Side-chain changes in an antibody Fv against a PH domain

The target was the PH domain of human pleckstrin homology domain-containing family N member 1.

Target sequence (residues cited without a prefix): VVHYAKVQLRFQHSQDVSDCYLELFPAHLYFQAHGSEGLTFQGLLPLTELSVCPLEGSREHAFQITGPLPAPLLVLCPSRAELDRWLYHLEKQTALL

Starting Fv (heavy chain H: and light chain L:, each numbered sequentially): VH: QVQLQESGPGLVKPSETLSLTCTVSGFSVSNIILHWVRQAPGKGLEWLGVINRRGKTYYNTPFTSRLTISVDTSKNQFSLKLSSVTAADTAVYYCAREILNYLLHWGQGTLVTVSS VL: EIVLTQSPDFQSVTPKEKVTITCRASQSVGLLLHWYQQKPDQSPKLLIKHATFLNSGIPSRFSGSGSGTDFTLTINSLEAEDAATYYCQQSYSTLWTFGQGTKLEIK

This is the structural model for those sequences.
């Protein structure tokens, strides 16, 4: 594991927010989250298929992931420092591919 | 770290085809999203186009009929071909690698002069 | 096509002063706006990515702000080595574009 942290995940247009660990591997991003109905939801996303963008607005420390997902996935970090670390590690791992 | 190196003839006659290569060191071209950008002397940067990891290309509108960007995985190289050149195509040509929607790594650039 | 308009086109600046360069997009590009520095006879170098994120190895006197259509690059205390041309670039569209450039010179 290259980097991991507790984050909140939310699909765009959904009110469901899930606490989970987001885990960065050398070529993949992995998460396992629980929906509001007790259902487990997980993704193993190749970095080569992802688009990553920080969200507009300075009040949240978040980035958006798009790719092989049913909808854009919002990643809410607990701090600006953690957001910076995620963007740094994602750049580094993507560049190594 | 990845290194990108442009190469090709420095002089091209009008109406002929400008042909450049971008050689990649340290990484397989199959993992690289590669852009071409040019800069006419004394002018700004002009985006030409991109080839993604799946080989799909997108070209800037004025170049759609003249520009071909391609990849040769066996030579670990990208190519740019620009047909029917004129003096307006005189520029420094750069190849650059996209990471997370920005151009992180740039080649040194190669000047191509179009002159009779 | 998304047009990026920078202001000013040219500025002559005294060292240690604060410099502000703006970039206006013809439509919203969210945070997909990046800044590059280019010195004479050199390749462009990435300064700021995603509007506000400083690239690794870039001095902290550089900063970026803005979102949507209005963006700013700031140099808090200009150094002589900052004499260069600066470009904004958007990656919101599949067809990328650069601003026309802002040239900074030292008085």
């Amino acid at each position: 594991v290259v980097h991991y942290a507790k984050v909140q995940l939310r699909f765009q247009h959904s009110q469901d927010v899930s606490d989970c660990y987001l885990e960065l591997f050398p070529a993949h991003l992995y998460f396992q989250a629980h929906g509001s109905e007790g259902l487990t939801f997980q993704g193993l996303l190749p970095l080569t298929e992802l688009s990553v963008c920080p969200l507009e607005g300075s009040r949240e420390h978040a980035f958006q992931i798009t790719g092989p997902l049913p909808a854009p996935l919002l990643v809410l970090c607990p701090s600006r420092a953690e957001l910076d670390r995620w963007l740094y590690h994602l750049e580094k791992q993507t560049a190594l591919l | 770290q990845v290194q990108l190196q442009e190469s090709g003839p420095g002089l091209v006659k009008p109406s002929e085809t400008l042909s450049l290569t971008c050689t990649v060191s340290g990484f397989s071209v199959s993992n690289i999203i590669l852009h071409w950008v040019r800069q006419a002397p004394g002018k700004g940067l002009e985006w030409l186009g991109v080839i993604n990891r799946r080989g799909k290309t997108y070209y800037n509108t004025p170049f759609t009929s003249r520009l071909t960007i391609s990849v040769d995985t066996s030579k670990n190289q990208f190519s740019l071909k620009l047909s029917s050149v004129t003096a307006a195509d005189t520029a420094v040509y750069y190849c650059a690698r996209e990471i997370l929607n920005y151009l992180l790594h740039w080649g040194q650039g190669t000047l191509v002069t179009v002159s009779s | 096509e998304i047009v990026l308009t920078q202001s000013p086109d040219f500025q002559s600046v005294t060292p240690k002063e604060k410099v502000t360069i703006t970039c206006r997009a013809s439509q919203s590009v969210g945070l997909l706006l990046h800044w590059y520095q280019q010195k004479p006879d050199q390749s462009p170098k990435l300064l700021i990515k995603h509007a506000t994120f400083l690239n690794s190895g870039i001095p902290s006197r550089f900063s970026g702000s803005g979102s949507g259509t209005d963006f700013t690059l700031t140099i808090n205390s200009l150094e002589a080595e900052d004499a260069a041309t600066y470009y904004c670039q958007q990656s919101y569209s599949t067809l990328w574009t650069f601003g026309q450039g802002t040239k900074l010179e030292i008085k």

Every structure and outcome here reflects how a predictive model saw the interface, and none was measured in a laboratory.

Trial 1. The changes H:R53H, H:N101Y and L:S28R had a strongly negative predicted effect on the starting design. H:Arg53 in CDR-H2 had lain against Thr48 and hydrogen-bonded to its backbone, a reach that histidine may lack. H:Asn101 in CDR-H3 had only grazed Ser51 and Val52, as L:Ser28 in CDR-L1 had grazed Glu56. The variant could not be placed reliably on the target, and no single change could be blamed.

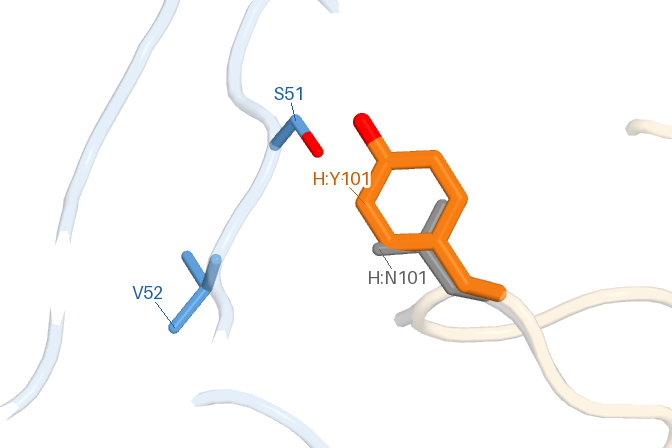
H:N101Y overlaid on the earlier pose near Ser51 and Val52, with the old side chain gray, the new one orange and target residues blue. In every panel, a dashed line is a polar contact in that particular model; the text goes by what most predictions agree on, which may be fewer bonds.

Trial 2. With H:R97H alone, the variant was far inferior by the score. This CDR-H3 arginine had rested on Ala95 and hydrogen-bonded to the helical backbone at Thr94 and Ala95. Histidine left the binding mode unresolved. Being shorter and mostly neutral, it was probably a poorer partner for the backbone carbonyls.

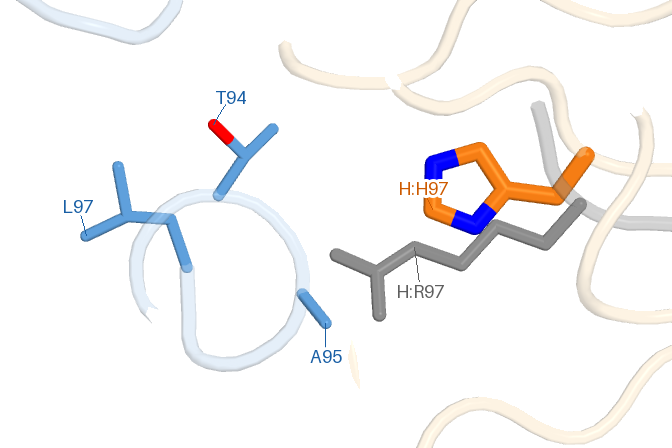
H:R97H with Thr94, Ala95 and Leu97 of the target.

Trial 3. Combining H:F27L, H:N31Y and H:L100Q gave a large negative predicted effect. In CDR-H1, H:Phe27 had covered Ala95, Leu96 and Leu97, while H:Asn31 had hydrogen-bonded to the Leu97 backbone. H:Leu100 in CDR-H3 had nestled against Val52, Leu90 and Glu91. No dependable pose emerged. A polar glutamine in that largely hydrophobic patch was one plausible cause, though it was never tested alone.

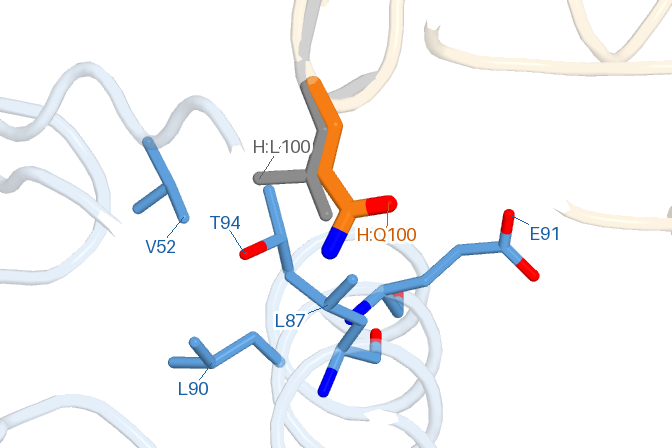
H:L100Q overlaid on the earlier pose, among Val52, Leu87, Leu90, Glu91 and Thr94.

Trial 4. A variant carrying H:I99T, L:H50M and L:F53Q proved much inferior by the score. H:Ile99 in CDR-H3 had fitted against Glu91, Thr94 and Ala95. In CDR-L2, L:His50 and L:Phe53 had both met Pro54, and the phenylalanine also reached Arg80, Leu83, Asp84 and Leu87. The new complex was too uncertain to interpret. Losing two rings and part of an aliphatic side chain may have removed too much packing at once.

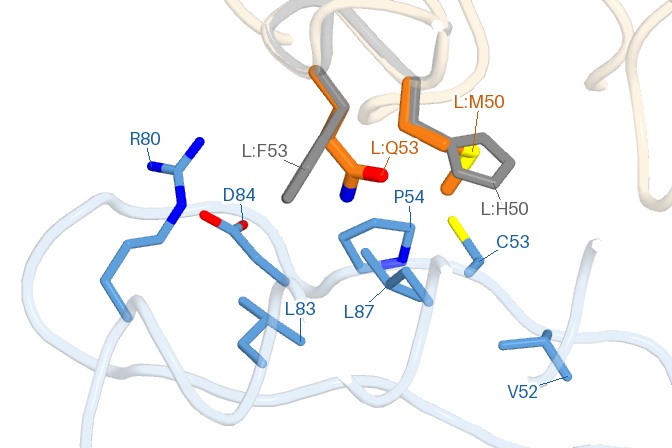
L:F53Q and L:H50M overlaid on the earlier pose, near Pro54, Arg80, Leu83, Asp84 and Leu87.

Trial 5. The change L:G30N was about neutral by the score, so the starting sequence remained the working design. Glycine and asparagine alike merely brushed Glu56 in a target loop. This CDR-L1 position apparently had room for a small polar side chain but offered it little to do.

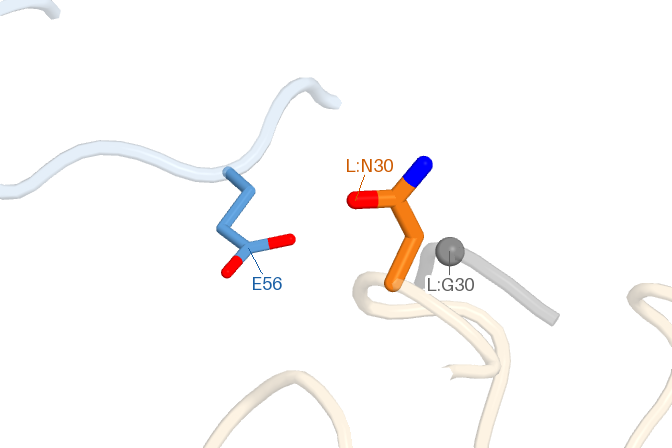
L:G30N beside the target's Glu56.

Trial 6. The predicted effect of H:I99R was strongly negative. Isoleucine's fit against Glu91, Thr94 and Ala95 gave way to a complex with no trustworthy arrangement. Although the nearby glutamate might seem to invite a positive charge, the site probably called for compact nonpolar packing, and Glu91 already had polar partners in H:Tyr102 and L:Lys49.

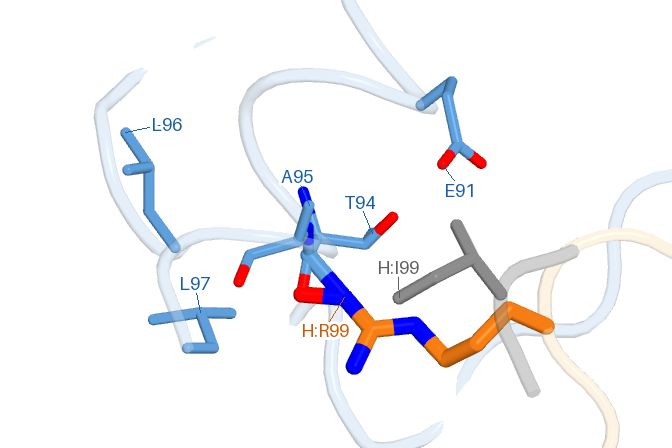
H:I99R with Glu91, Thr94, Ala95, Leu96 and Leu97.

Trial 7. Together, H:N31I and H:L100I made the design far inferior by the score, and its placement became uncertain. Isoleucine has no side-chain amide to reproduce the hydrogen bond from H:Asn31 to Leu97. At H:100 it kept the hydrophobic character but branched nearer the backbone, perhaps spoiling the fit against Val52 and Leu90. Either change, or both, could have been responsible.

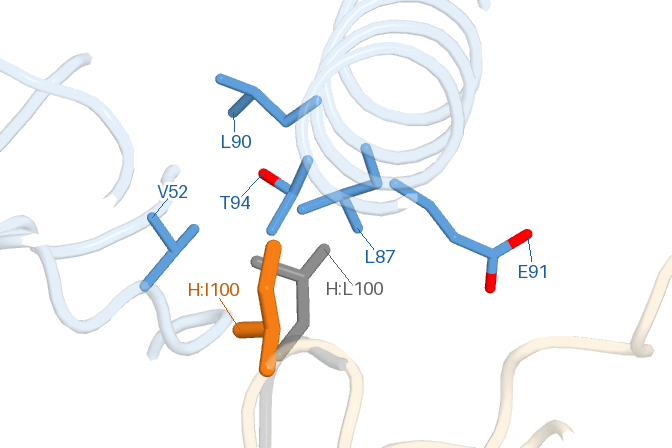
H:L100I overlaid on the earlier pose, among Val52, Leu87, Leu90, Glu91 and Thr94.

Trial 8. On its own, H:I99M had a large negative predicted effect. Methionine is nonpolar like the isoleucine that had met Glu91, Thr94 and Ala95, yet it yielded no credible pose. Taken with the arginine result, this suggested that the helical surface favored isoleucine's compact, branched shape, and that hydrophobicity alone was insufficient.

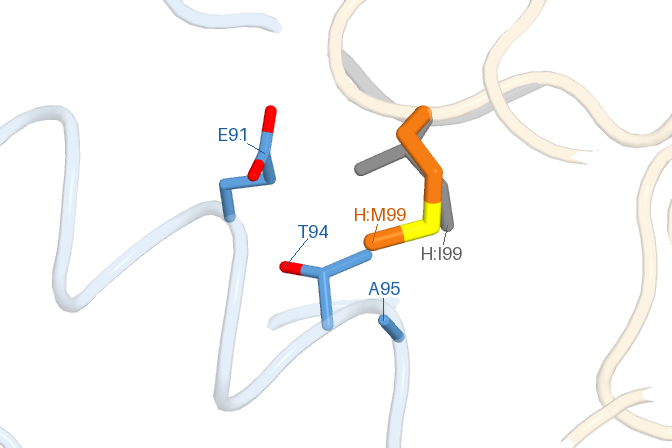
H:I99M overlaid on the earlier pose, beside Glu91, Thr94 and Ala95.

Trial 9. The H:L100M variant was superior by the score and became the working design. Methionine kept leucine's contacts with Val52, Leu90 and Glu91 and added Leu87. Its longer, unbranched side chain probably reached further across the hydrophobic patch between strand and helix. Adjacent CDR-H3 positions thus appeared to prefer different nonpolar shapes.

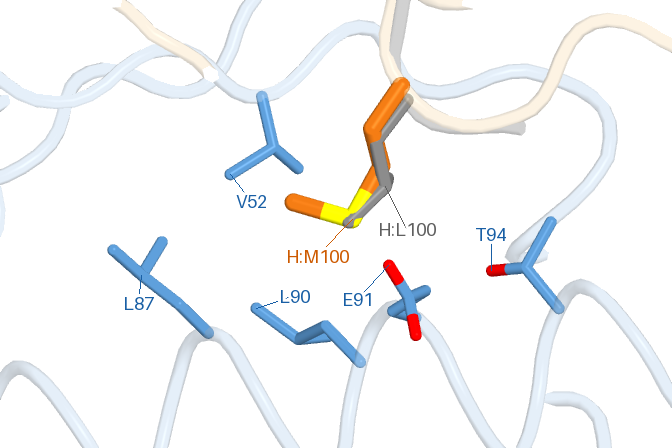
H:L100M among Val52, Leu87, Leu90, Glu91 and Thr94.

Trial 10. When H:R54I and L:K49Y were added, the predicted effect was strongly negative. H:Arg54 in CDR-H2, originally salt-bridged to Glu49, by now made only marginal contact with it, whereas the framework residue L:Lys49 still formed a salt bridge with Glu91. The variant had no well-defined pose. Loss of the lysine's charge pairing seemed the likelier cause, but the changes were not separated.

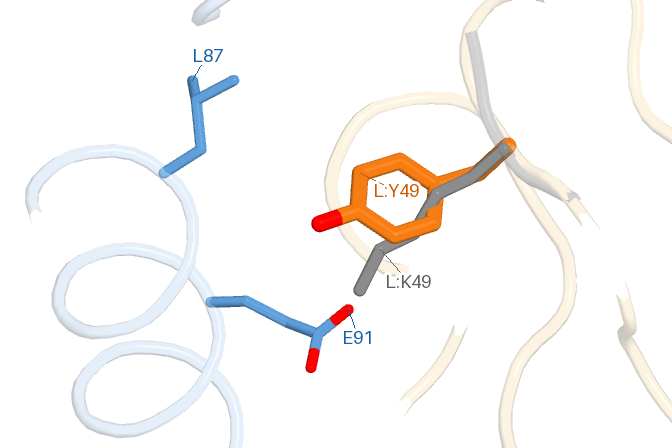
L:K49Y overlaid on the earlier pose, near Leu87 and Glu91.

Trial 11. The pair H:F27L and L:F53R had a positive predicted effect, and both entered the working design. H:Phe27 had been touching Leu96 and Leu97, of which leucine kept only Leu97. L:Arg53 retained Leu87 but gave up the ring's contacts with Pro54, Arg80, Leu83 and Asp84. Elsewhere, the framework residue L:Ser67 gained a hydrogen bond to Glu56, possibly through a small shift of the light chain. The reduced packing did not explain the gain, and neither change could be credited separately.

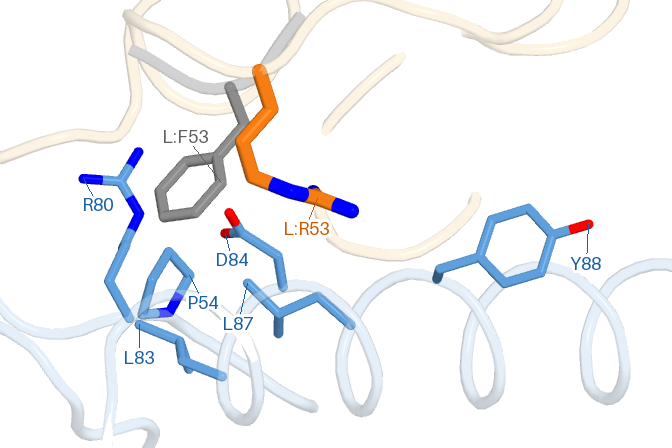
L:F53R with Pro54, Arg80, Leu83, Asp84, Leu87 and Tyr88.

Trial 12. Introducing H:S30T, H:K56D and L:T94S produced a design that was superior by the score, and all three were carried forward. These positions, in CDR-H1, CDR-H2 and CDR-L3 respectively, had no persistent contact with the target before or after. Two changes were conservative and one reversed a charge, but the contacts offered no explanation for the result.

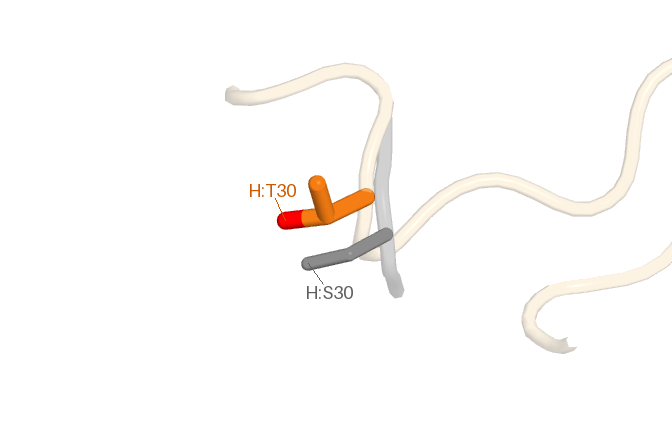
H:S30T, with no target residue near enough to be drawn.

Trial 13. With L:H50W and L:R53Y, the variant was far inferior to the working design by the score. L:Trp50 kept histidine's contact with Pro54 and added Leu87, while L:Tyr53 stayed on Leu87 and gained a hydrogen bond to Asp84. However, H:Ile99 lost Glu91 and Thr94, and H:Met100 lost Leu87. The bulky rings may have crowded CDR-H3 away from the helix, gaining local contacts at the cost of more valuable ones.

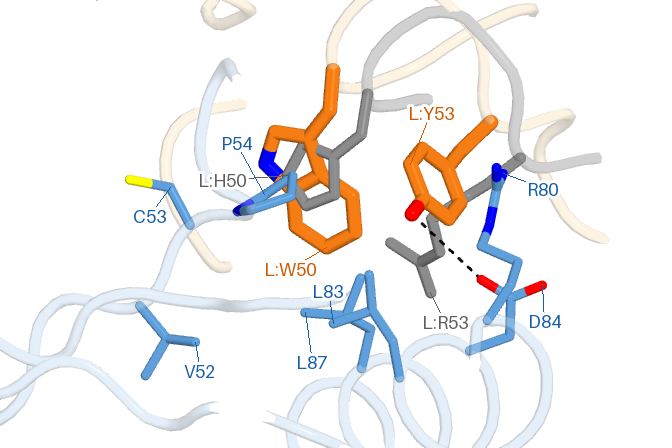
L:R53Y and L:H50W near Pro54, Arg80, Leu83, Asp84 and Leu87.

Trial 14. For L:T52W with L:R53V, the predicted effect was large and negative. In CDR-L2 of the working design, L:Thr52 hydrogen-bonded to Arg80 and L:Arg53 leaned on Leu87. No reliable complex was obtained for the variant. Tryptophan replaced a small hydroxyl-bearing side chain with a large ring, and valine may have been too short to reach Leu87, so either could have contributed.

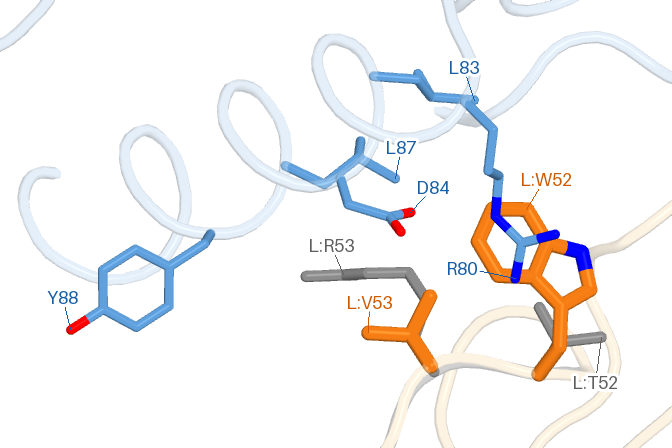
L:T52W and L:R53V with Arg80, Leu83, Asp84, Leu87 and Tyr88.

Trial 15. The combination of H:R53S, L:L31N and L:R53W was much inferior by the score. H:Arg53 had held the Thr48 backbone, L:Leu31 in CDR-L1 had lain across Pro54, Leu55 and Glu56, and L:Arg53 had met Leu87. The variant's orientation was left in doubt. Serine's short reach, asparagine's polarity and tryptophan's bulk were all possible causes.

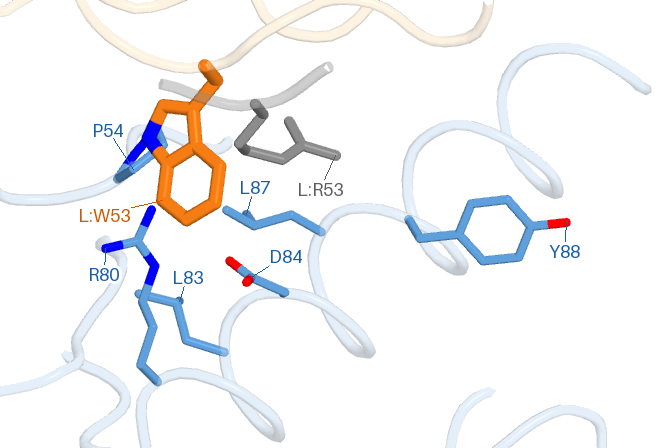
L:R53W with Pro54, Arg80, Leu83, Asp84, Leu87 and Tyr88.

The best design overall was the working design from trial 12, carrying H:F27L, H:S30T, H:K56D, H:L100M, L:F53R and L:T94S. It was far superior to the start by the score, and its interface was predicted with moderate confidence.

Final sequence: VH: QVQLQESGPGLVKPSETLSLTCTVSGLSVTNIILHWVRQAPGKGLEWLGVINRRGDTYYNTPFTSRLTISVDTSKNQFSLKLSSVTAADTAVYYCAREIMNYLLHWGQGTLVTVSS VL: EIVLTQSPDFQSVTPKEKVTITCRASQSVGLLLHWYQQKPDQSPKLLIKHATRLNSGIPSRFSGSGSGTDFTLTINSLEAEDAATYYCQQSYSSLWTFGQGTKLEIK

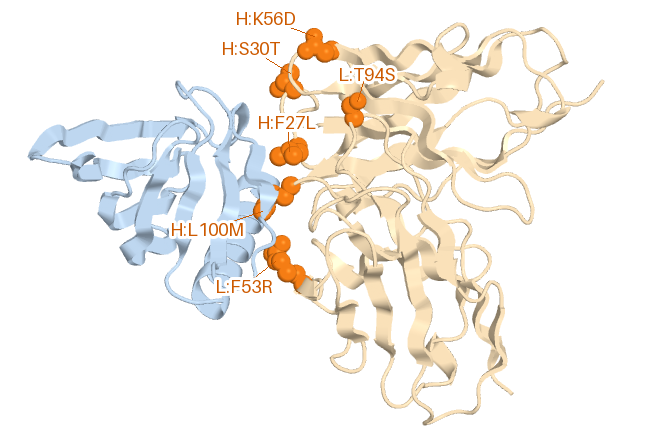
The whole final complex, with the target pale blue, the binder pale orange and the side chains that differ from the start as orange spheres.

Against this target, the predictions favored an interface built around CDR-H3 and the helical surface from Leu87 to Ala95. Single changes gave the firmest evidence: a long hydrogen-bond donor, arginine, at H:97; a compact branched isoleucine at H:99; and a flexible nonpolar methionine at H:100. Glu91 was held by a salt bridge from L:Lys49, a hydrogen bond from H:Tyr102 and packing from H:Leu104, although the last two were never varied.

Around that center, the evidence came from grouped changes and was less certain. The favored design kept polar side chains at H:Asn31, H:Arg53 and L:Thr52 for hydrogen bonds to the Leu97 backbone, the Thr48 backbone and Arg80, respectively. It placed the nonpolar L:Leu31 and the modest ring of L:His50 against Pro54, with H:Leu27 on Leu97 and L:Arg53 on Leu87. The predictions disfavored shortening the arginines that reached the target's backbone, reshaping H:Ile99, and combinations that removed the lysine paired with Glu91 or added CDR-L2 bulk at the expense of CDR-H3 packing.